Q: What chemical problem does this site on the Bacillaceae UPF0738 protein LQ50_19070 pose for a minibinder?

Target: MKKLEVEKIIVEKDQYTAIMQEEIDKELAKTLQAGGRMLVDSDGLAFVYILEDESSFYYVAFSQATWPQLHEVLSQSASLTLRLNNDITIELVSIVEELSFLTENIEGNSNYGEEMEKAVQEFFN

Starting binder: MDLEELRKYPALIRIVEEEIKRAEEEGRSFGISMFGVAFYYINGELKVELTKDEKEVEKALEEFENQ

Co-folded model of the target and the binder:
């Protein structure tokens, strides 16, 4: 599995940008497309956005450290870009719609695990 | 490991089926990752992918089912 971690989400002139913990190789980054889908990682207490190339999924993890700004993106219906490296950024299409669905679906839902349910309640109200 | 093999873990399968039902009611996809397994439901098709080594997954699922 290709799991990629987000270090932080920054805001510059009303633009939200997710910064990768480790720079993504330029050749790989050129092939990646935003998949428009999110998963819940109950084991890691994270929301995961899927990037795709022709043959593989890459999982971009938004752990609790990023949730304050991720909440801002959701509540403002803002766009969020992902900086894969110094040369390449991509827009995370549909992230607000996906995150809205996931946070609503987790509320009061023990299927996602008690710890995940409580964390989402705390950070996303 | 594939969906057929995961059927021997009924507590996990019940969770996945419940979330599929919710997604269908909303006309949406869904995804969840737990116990080293990712489930991915799009256009009426469920896909499964391991996110950890198969032996780690089997151990975690056996522990979950025995709670």
């Amino acid at each position: 599995m290709k799991k990629l971690e987000v270090e932080k989400i920054i805001v510059e002139k009303d633009q939200y940008t997710a910064i990768m913990q480790e720079e993504i190789d330029k050749e790989l980054a050129k092939t990646l497309q935003a998949g428009g889908r999110m998963l819940v990682d109950s084991d890691g207490l994270a929301f995961v956005y899927i990037l795709e190339d022709e043959s593989s999924f890459y999982y971009v993890a938004f752990s609790q450290a990023t949730w304050p700004q991720l909440h801002e993106v959701l509540s403002q219906s803002a766009s969020l870009t992902l900086r894969l490296n110094n040369d390449i950024t991509i827009e995370l299409v549909s992230i607000v719609e996906e995150l809205s669905f996931l946070t609503e679906n987790i509320e009061g839902n023990s299927n996602y695990g008690e710890e995940m349910e409580k964390a989402v309640q705390e950070f996303f109200n | 490991m594939d969906l057929e093999e995961l059927r021997k873990y009924p507590a996990l399968i019940r969770i996945v089926e419940e979330e599929i039902k919710r997604a269908e009611e909303e006309g949406r996809s869904f995804g969840i990752s737990m116990f080293g397994v990712a489930f991915y439901y799009i256009n009426g098709e469920l896909k499964v992918e391991l996110t950890k080594d198969e032996k780690e997954v089997e151990k975690a699922l056996e522990e979950f089912e025995n709670q």

A: The site mixes an exposed strand edge, hydrophobic side chains, asparagines and charged groups. A binder has to cover nonpolar surface while compensating polar groups for the water they lose. All structures and binding effects here come from computation rather than measurement.

Q: What does I42V do? In the binder's second strand, Ile42 only grazes target Arg37.

A: Predicted binding is unchanged, so the starting design stays. Valine also just brushes Arg37, suggesting that the missing methyl group contributes little.

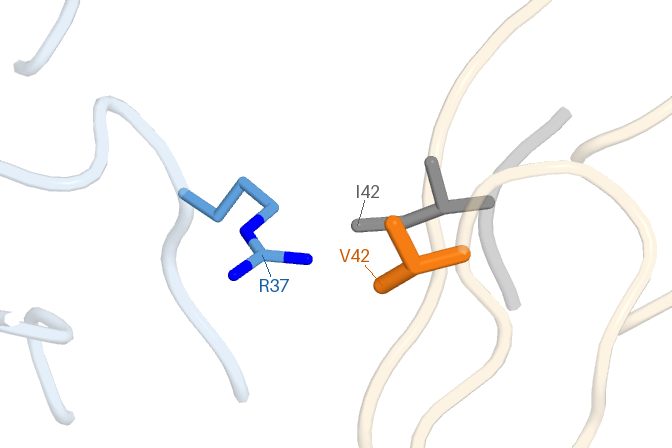
I42V is shown beside target Arg37, with the old side chain gray, the new one orange and the target blue. In every panel, a dashed line is a polar contact in that particular model; the text counts only contacts that most of the models share.

Q: And E26M, where Glu26 in the binder's second helix rests against target Phe101?

A: The complex is predicted to be about as stable, and Glu26 stays. Methionine also meets the ring, although binder Arg28 loses its hydrogen bond to the backbone of target Glu97.

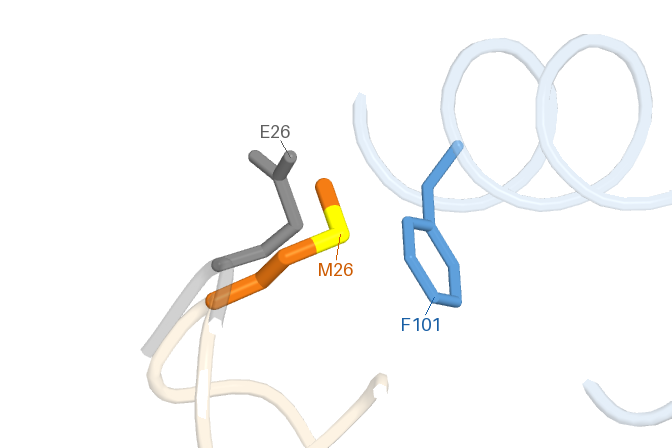
E26M is shown beside target Phe101.

Q: On that helix, Glu19 hydrogen-bonds to target Asn105, Asn109, Asn111 and Tyr112, and lies against the tyrosine. What about E19Q?

A: It is predicted to impair binding severely and is dropped. The variant has no reliable bound structure. Glutamine removes the charge and turns an acceptor into a donor, which probably disrupts a network built around the carboxylate.

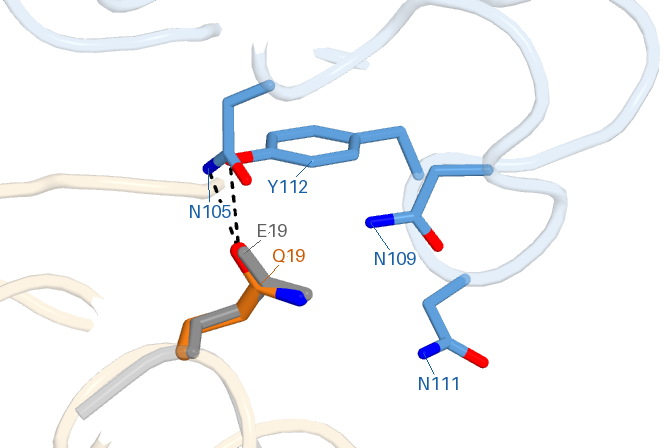
E19Q is shown among target Asn105, Asn109, Asn111 and Tyr112.

Q: Met34, in the binder's first strand, skims target Ser42, Asp43, Asn111 and Tyr112. How does M34Q fare?

A: This replacement is predicted to improve binding, giving the best design so far. Gln34 settles against Ser42, and its amide plausibly suits these polar surroundings better than methionine's thioether.

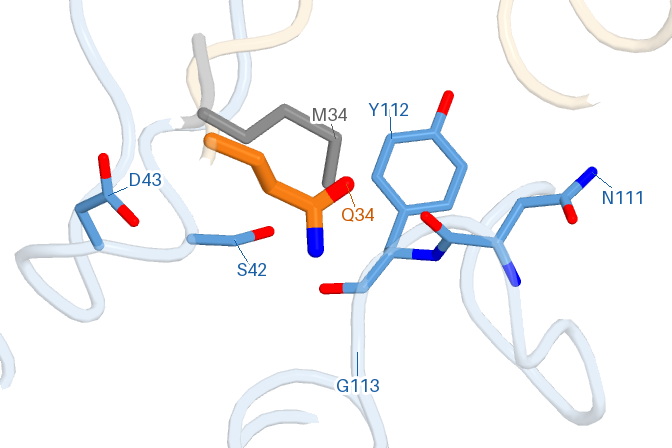
M34Q is shown with target Ser42, Asp43, Asn111, Tyr112 and Gly113.

Q: Building on that, what does I32M do? Ile32, in the same strand, leans on target Tyr112.

A: It makes no clear difference to predicted binding and is not kept. Methionine preserves the tyrosine contact, while binder Gln34 gains a hydrogen bond to the backbone of target Asn111.

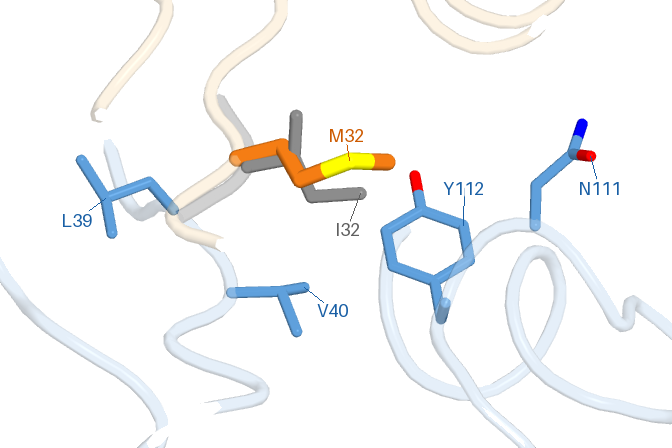
I32M is shown with target Leu39, Val40, Asn111 and Tyr112.

Q: What about T51S, in a binder loop where Thr51 touches target Met1?

A: Predicted stability holds level, and threonine stays. Serine still reaches Met1, so the methyl group seems dispensable.

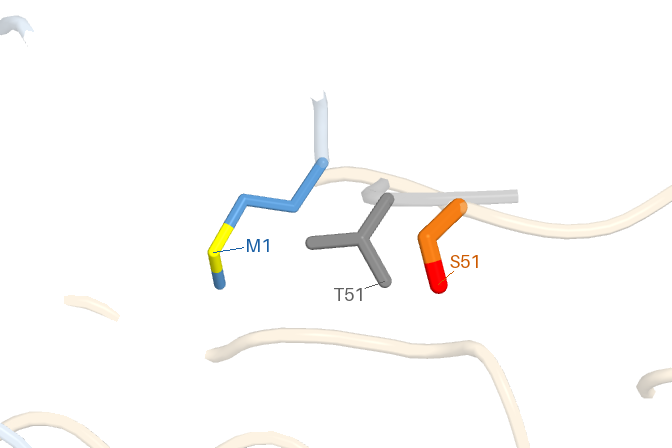
T51S is shown beside target Met1.

Q: With Gln34 in place, binder Ile42 contacts target Arg37 and Phe57. What does I42V do here?

A: Again, binding is predicted to stay much the same, and Ile42 remains. Valine keeps Arg37 but loses Phe57, apparently a minor contact for this position.

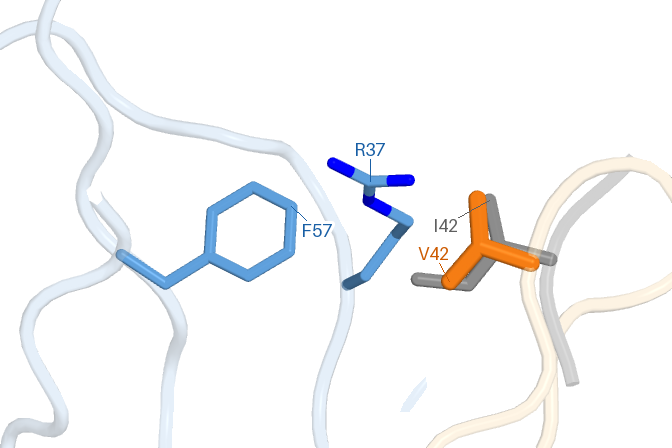
I42V is shown with target Arg37 and Phe57.

Q: Ile15, in the binder's second helix, sits against target Asn111. What follows from I15S?

A: No appreciable change in binding is predicted, so it is set aside. Serine touches Asn111 and hydrogen-bonds to it, perhaps making up for the lost nonpolar surface.

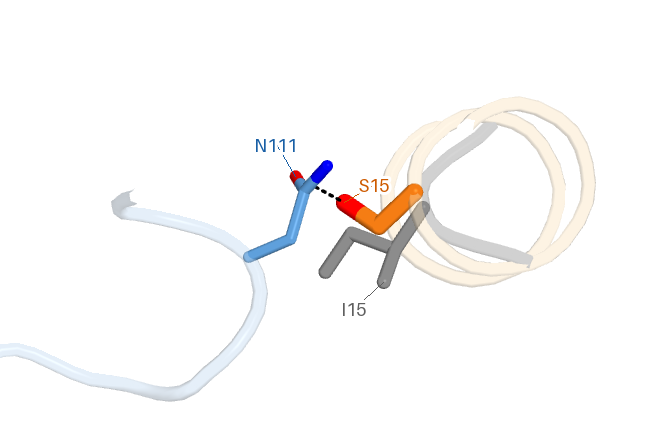
I15S is shown beside target Asn111.

Q: And Q34E, where the binder's glutamine lies against target Ser42?

A: It is predicted to destabilize the complex, so Gln34 stays. Glutamate touches target Ser42 and Tyr112, bonds through its own backbone to Asp43, and hydrogen-bonds to the backbone of Gly113. Other contacts come and go nearby. The added bonds do not explain the decline; a likely cost is placing negative charge near Asp43.

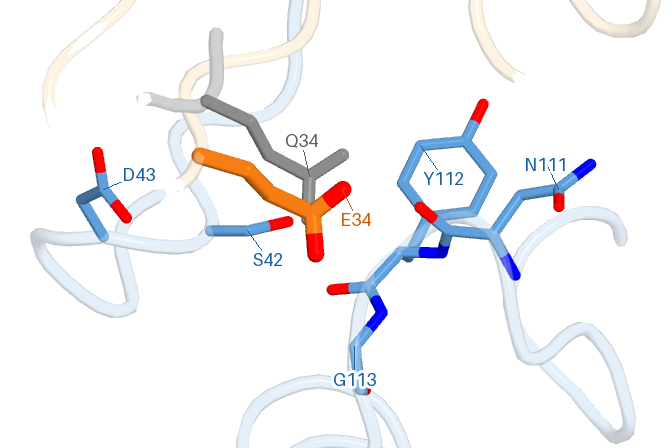
Q34E is shown with target Ser42, Asp43, Asn111, Tyr112 and Gly113.

Q: Binder loop residue Arg28 forms a salt bridge with target Glu98, bonds to the Glu97 backbone and touches Phe101. How does R28K compare?

A: The two are about equal in predicted binding, and arginine stays. Lysine pairs with both glutamates and still meets Phe101, so either long, positive side chain seems to serve.

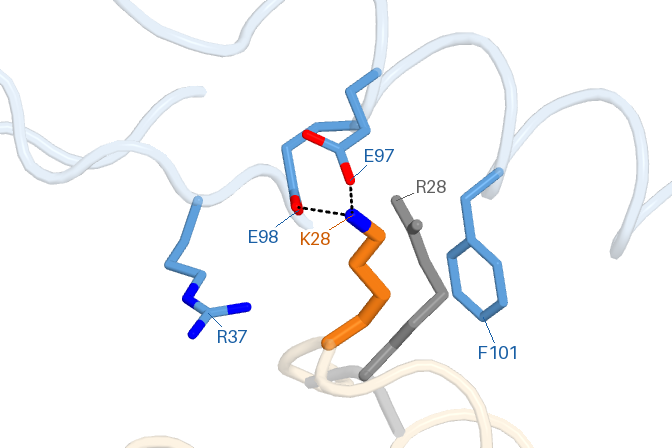
R28K is shown with target Arg37, Glu97, Glu98 and Phe101.

Q: What about E19V, at the binder glutamate that bonds to the target's asparagines and Tyr112?

A: Valine is predicted to diminish binding sharply and is rejected. No dependable placement emerges for this variant. Its side chain cannot hydrogen-bond, and together with the glutamine result this points to a need for the carboxylate.

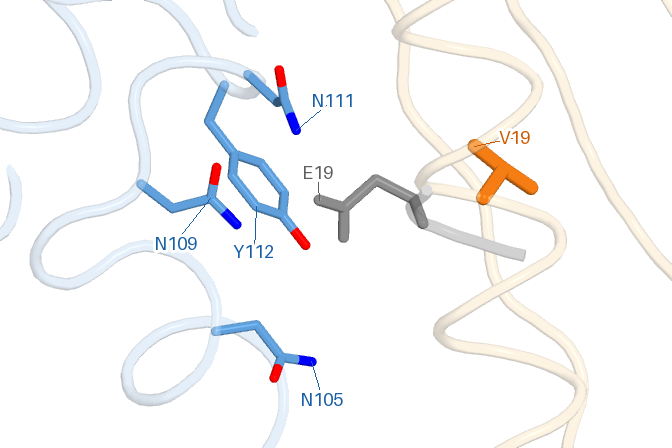
E19V is shown among target Asn105, Asn109, Asn111 and Tyr112.

Q: In the binder's first strand, Ser33 pairs backbone to backbone with target Val40 and Ser42, and touches Asp41. What does S33A do?

A: It is predicted to stabilize the complex and joins Gln34 in the best design so far. Alanine keeps those contacts and extends the backbone pairing to target Asp43. Removing the hydroxyl may let the strands fit together more closely.

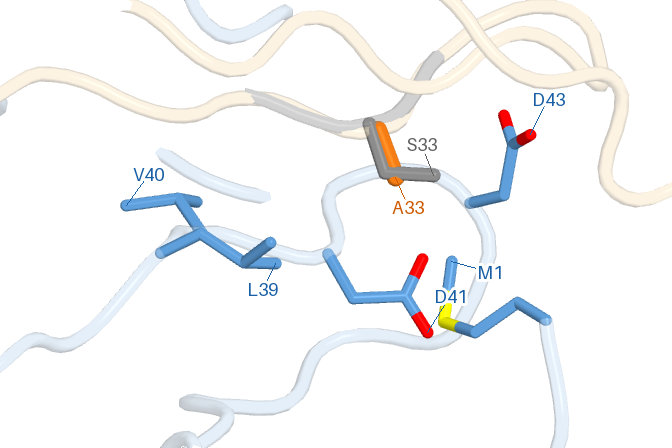
S33A is shown with target Met1, Leu39, Val40, Asp41 and Asp43.

Q: Binder Glu26 still rests on target Phe101. How does E26M fare in this design?

A: The predicted effect on binding is again negligible, and it is not adopted. Methionine keeps the ring contact. Binder Arg22 gains a hydrogen bond to target Asn105, while binder Ile42 loses touch with target Phe57.

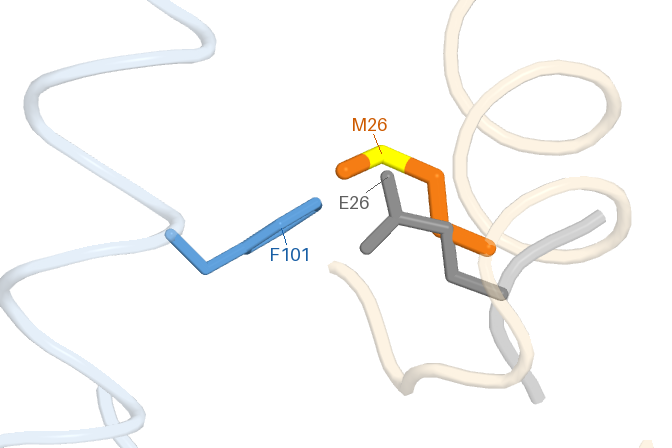
E26M is shown next to target Phe101.

Q: And S29D? In its binder loop, Ser29 now only brushes target Arg37 and Phe101.

A: Binding is predicted to hold steady, so serine stays. Aspartate lies against Arg37 and forms a salt bridge, but binder Tyr40 and Glu49 lose hydrogen bonds to target Tyr59. The gain and losses may cancel.

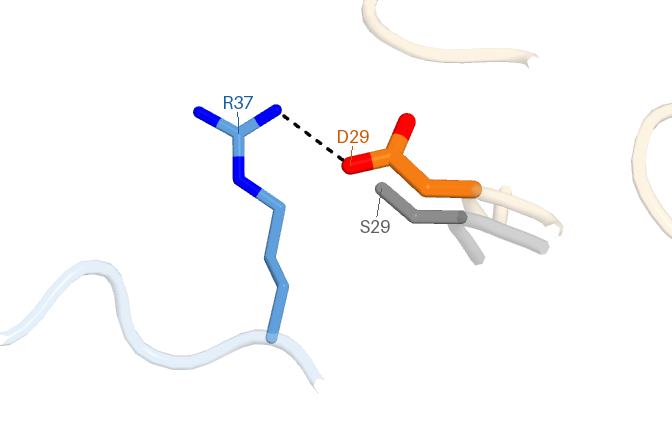
S29D is shown beside target Arg37.

Q: Tyr40, in the binder's second strand, contacts target Leu39 and Tyr59 and hydrogen-bonds to the latter. What comes of Y40L?

A: This variant is predicted to boost binding and becomes the best design so far. Leucine nestles against target Ile50 and Phe57 instead. A compact aliphatic group probably fits this hydrophobic patch well enough to outweigh the lost hydrogen bond.

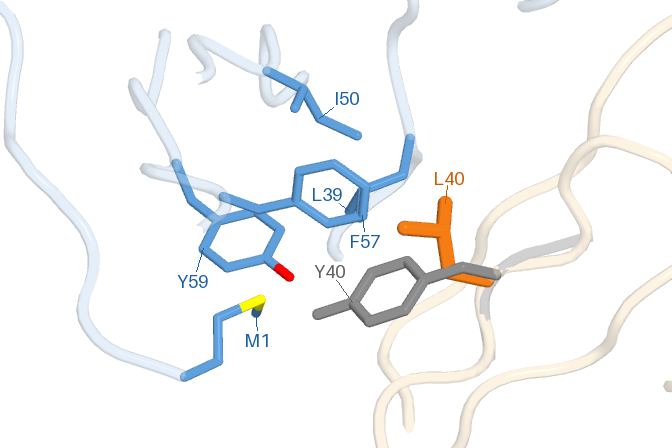
Y40L is shown with target Met1, Leu39, Ile50, Phe57 and Tyr59.

Q: What about G36Q, in the binder loop where Gly36 bonds through its backbone to target Asp43?

A: It is predicted to destabilize the complex greatly, so glycine stays. Without a trustworthy bound model, the cause is uncertain. A side chain may crowd the target, or the loop may need backbone angles that favor glycine.

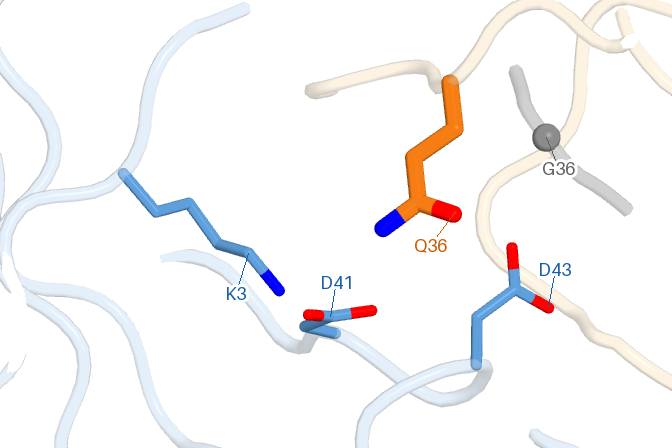
G36Q is laid onto the earlier design's pose, with target Lys3, Asp41 and Asp43.

Q: Binder Ile15 still touches target Asn111. What does I15T do?

A: It leaves predicted binding about level and is not kept. Threonine maintains that contact, while binder Phe30 meets target Tyr112 and binder Gln34 parts from target Ser42.

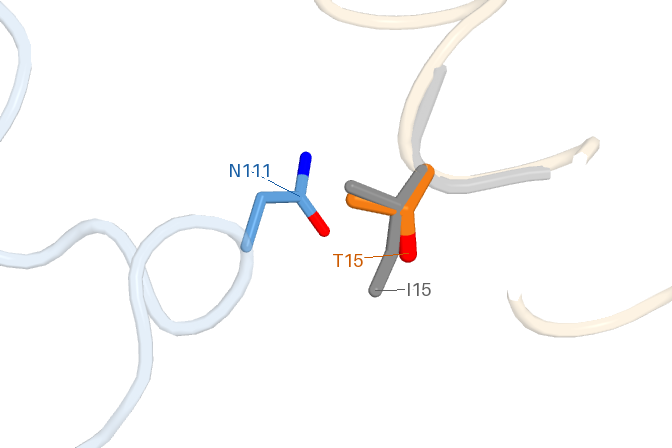
I15T is shown beside target Asn111.

Q: And I15V, shortening that same isoleucine beside target Asn111?

A: Predicted binding hardly moves, and Ile15 stays. Valine also reaches Asn111, so this position appears to tolerate smaller side chains, whether polar or nonpolar.

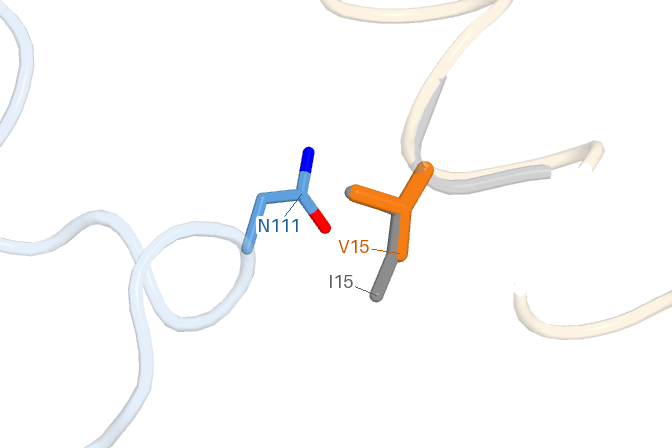
I15V is shown beside target Asn111.

Q: Binder Arg28 now forms salt bridges with target Glu97 and Glu98 and lies against Phe101. How does R28Y fare?

A: Tyrosine is predicted to impair binding and is dropped. It retains the Phe101 contact but loses the salt bridges. Since lysine is tolerated, the missing positive charge is the likely cause.

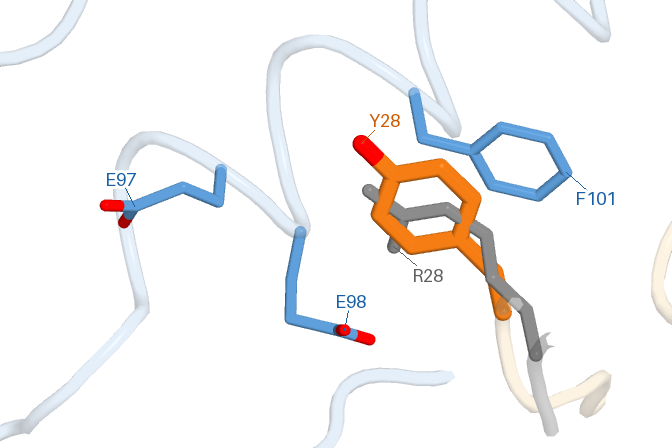
R28Y is shown with target Glu97, Glu98 and Phe101.

Q: Which design is best overall?

A: The one carrying M34Q, S33A and Y40L. Together they are predicted to improve binding greatly over the start, and the interface is modelled with confidence.

Final binder: MDLEELRKYPALIRIVEEEIKRAEEEGRSFGIAQFGVAFLYINGELKVELTKDEKEVEKALEEFENQ

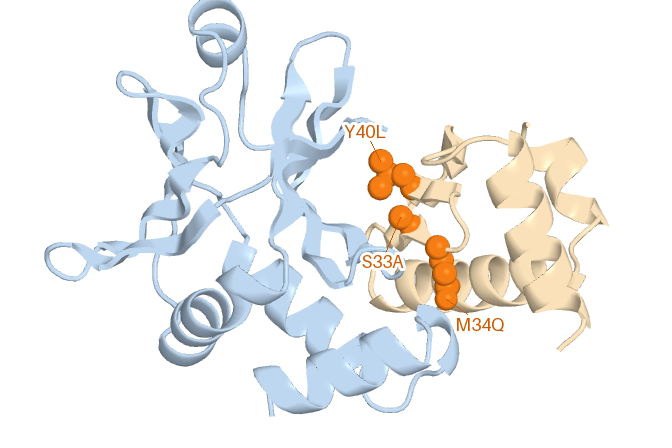
The final complex shows the target in pale blue, the binder in pale orange and the side chains that differ from the start as orange spheres.

Q: What does this target want from a binder?

A: The predictions favor a binder strand and loop, from Gly31 to Gly36, whose backbone bonds to target Val40, Ser42 and Asp43. Within that stretch they prefer a small alanine at 33, a neutral polar glutamine at 34 and glycine at 36. Elsewhere on the binder, they favor Glu19 for the target's asparagine cluster and Tyr112, a positive side chain at 28 for target Glu97 and Glu98, and leucine at 40 for target Ile50 and Phe57.

They argue against removing the carboxylate at binder position 19, losing the charge at 28, placing an acid at 34 or adding bulk at 36. Binder positions 15, 26, 29, 32, 42 and 51 accept the replacements tried, and an extra hydrogen bond or salt bridge does not by itself ensure stronger predicted binding.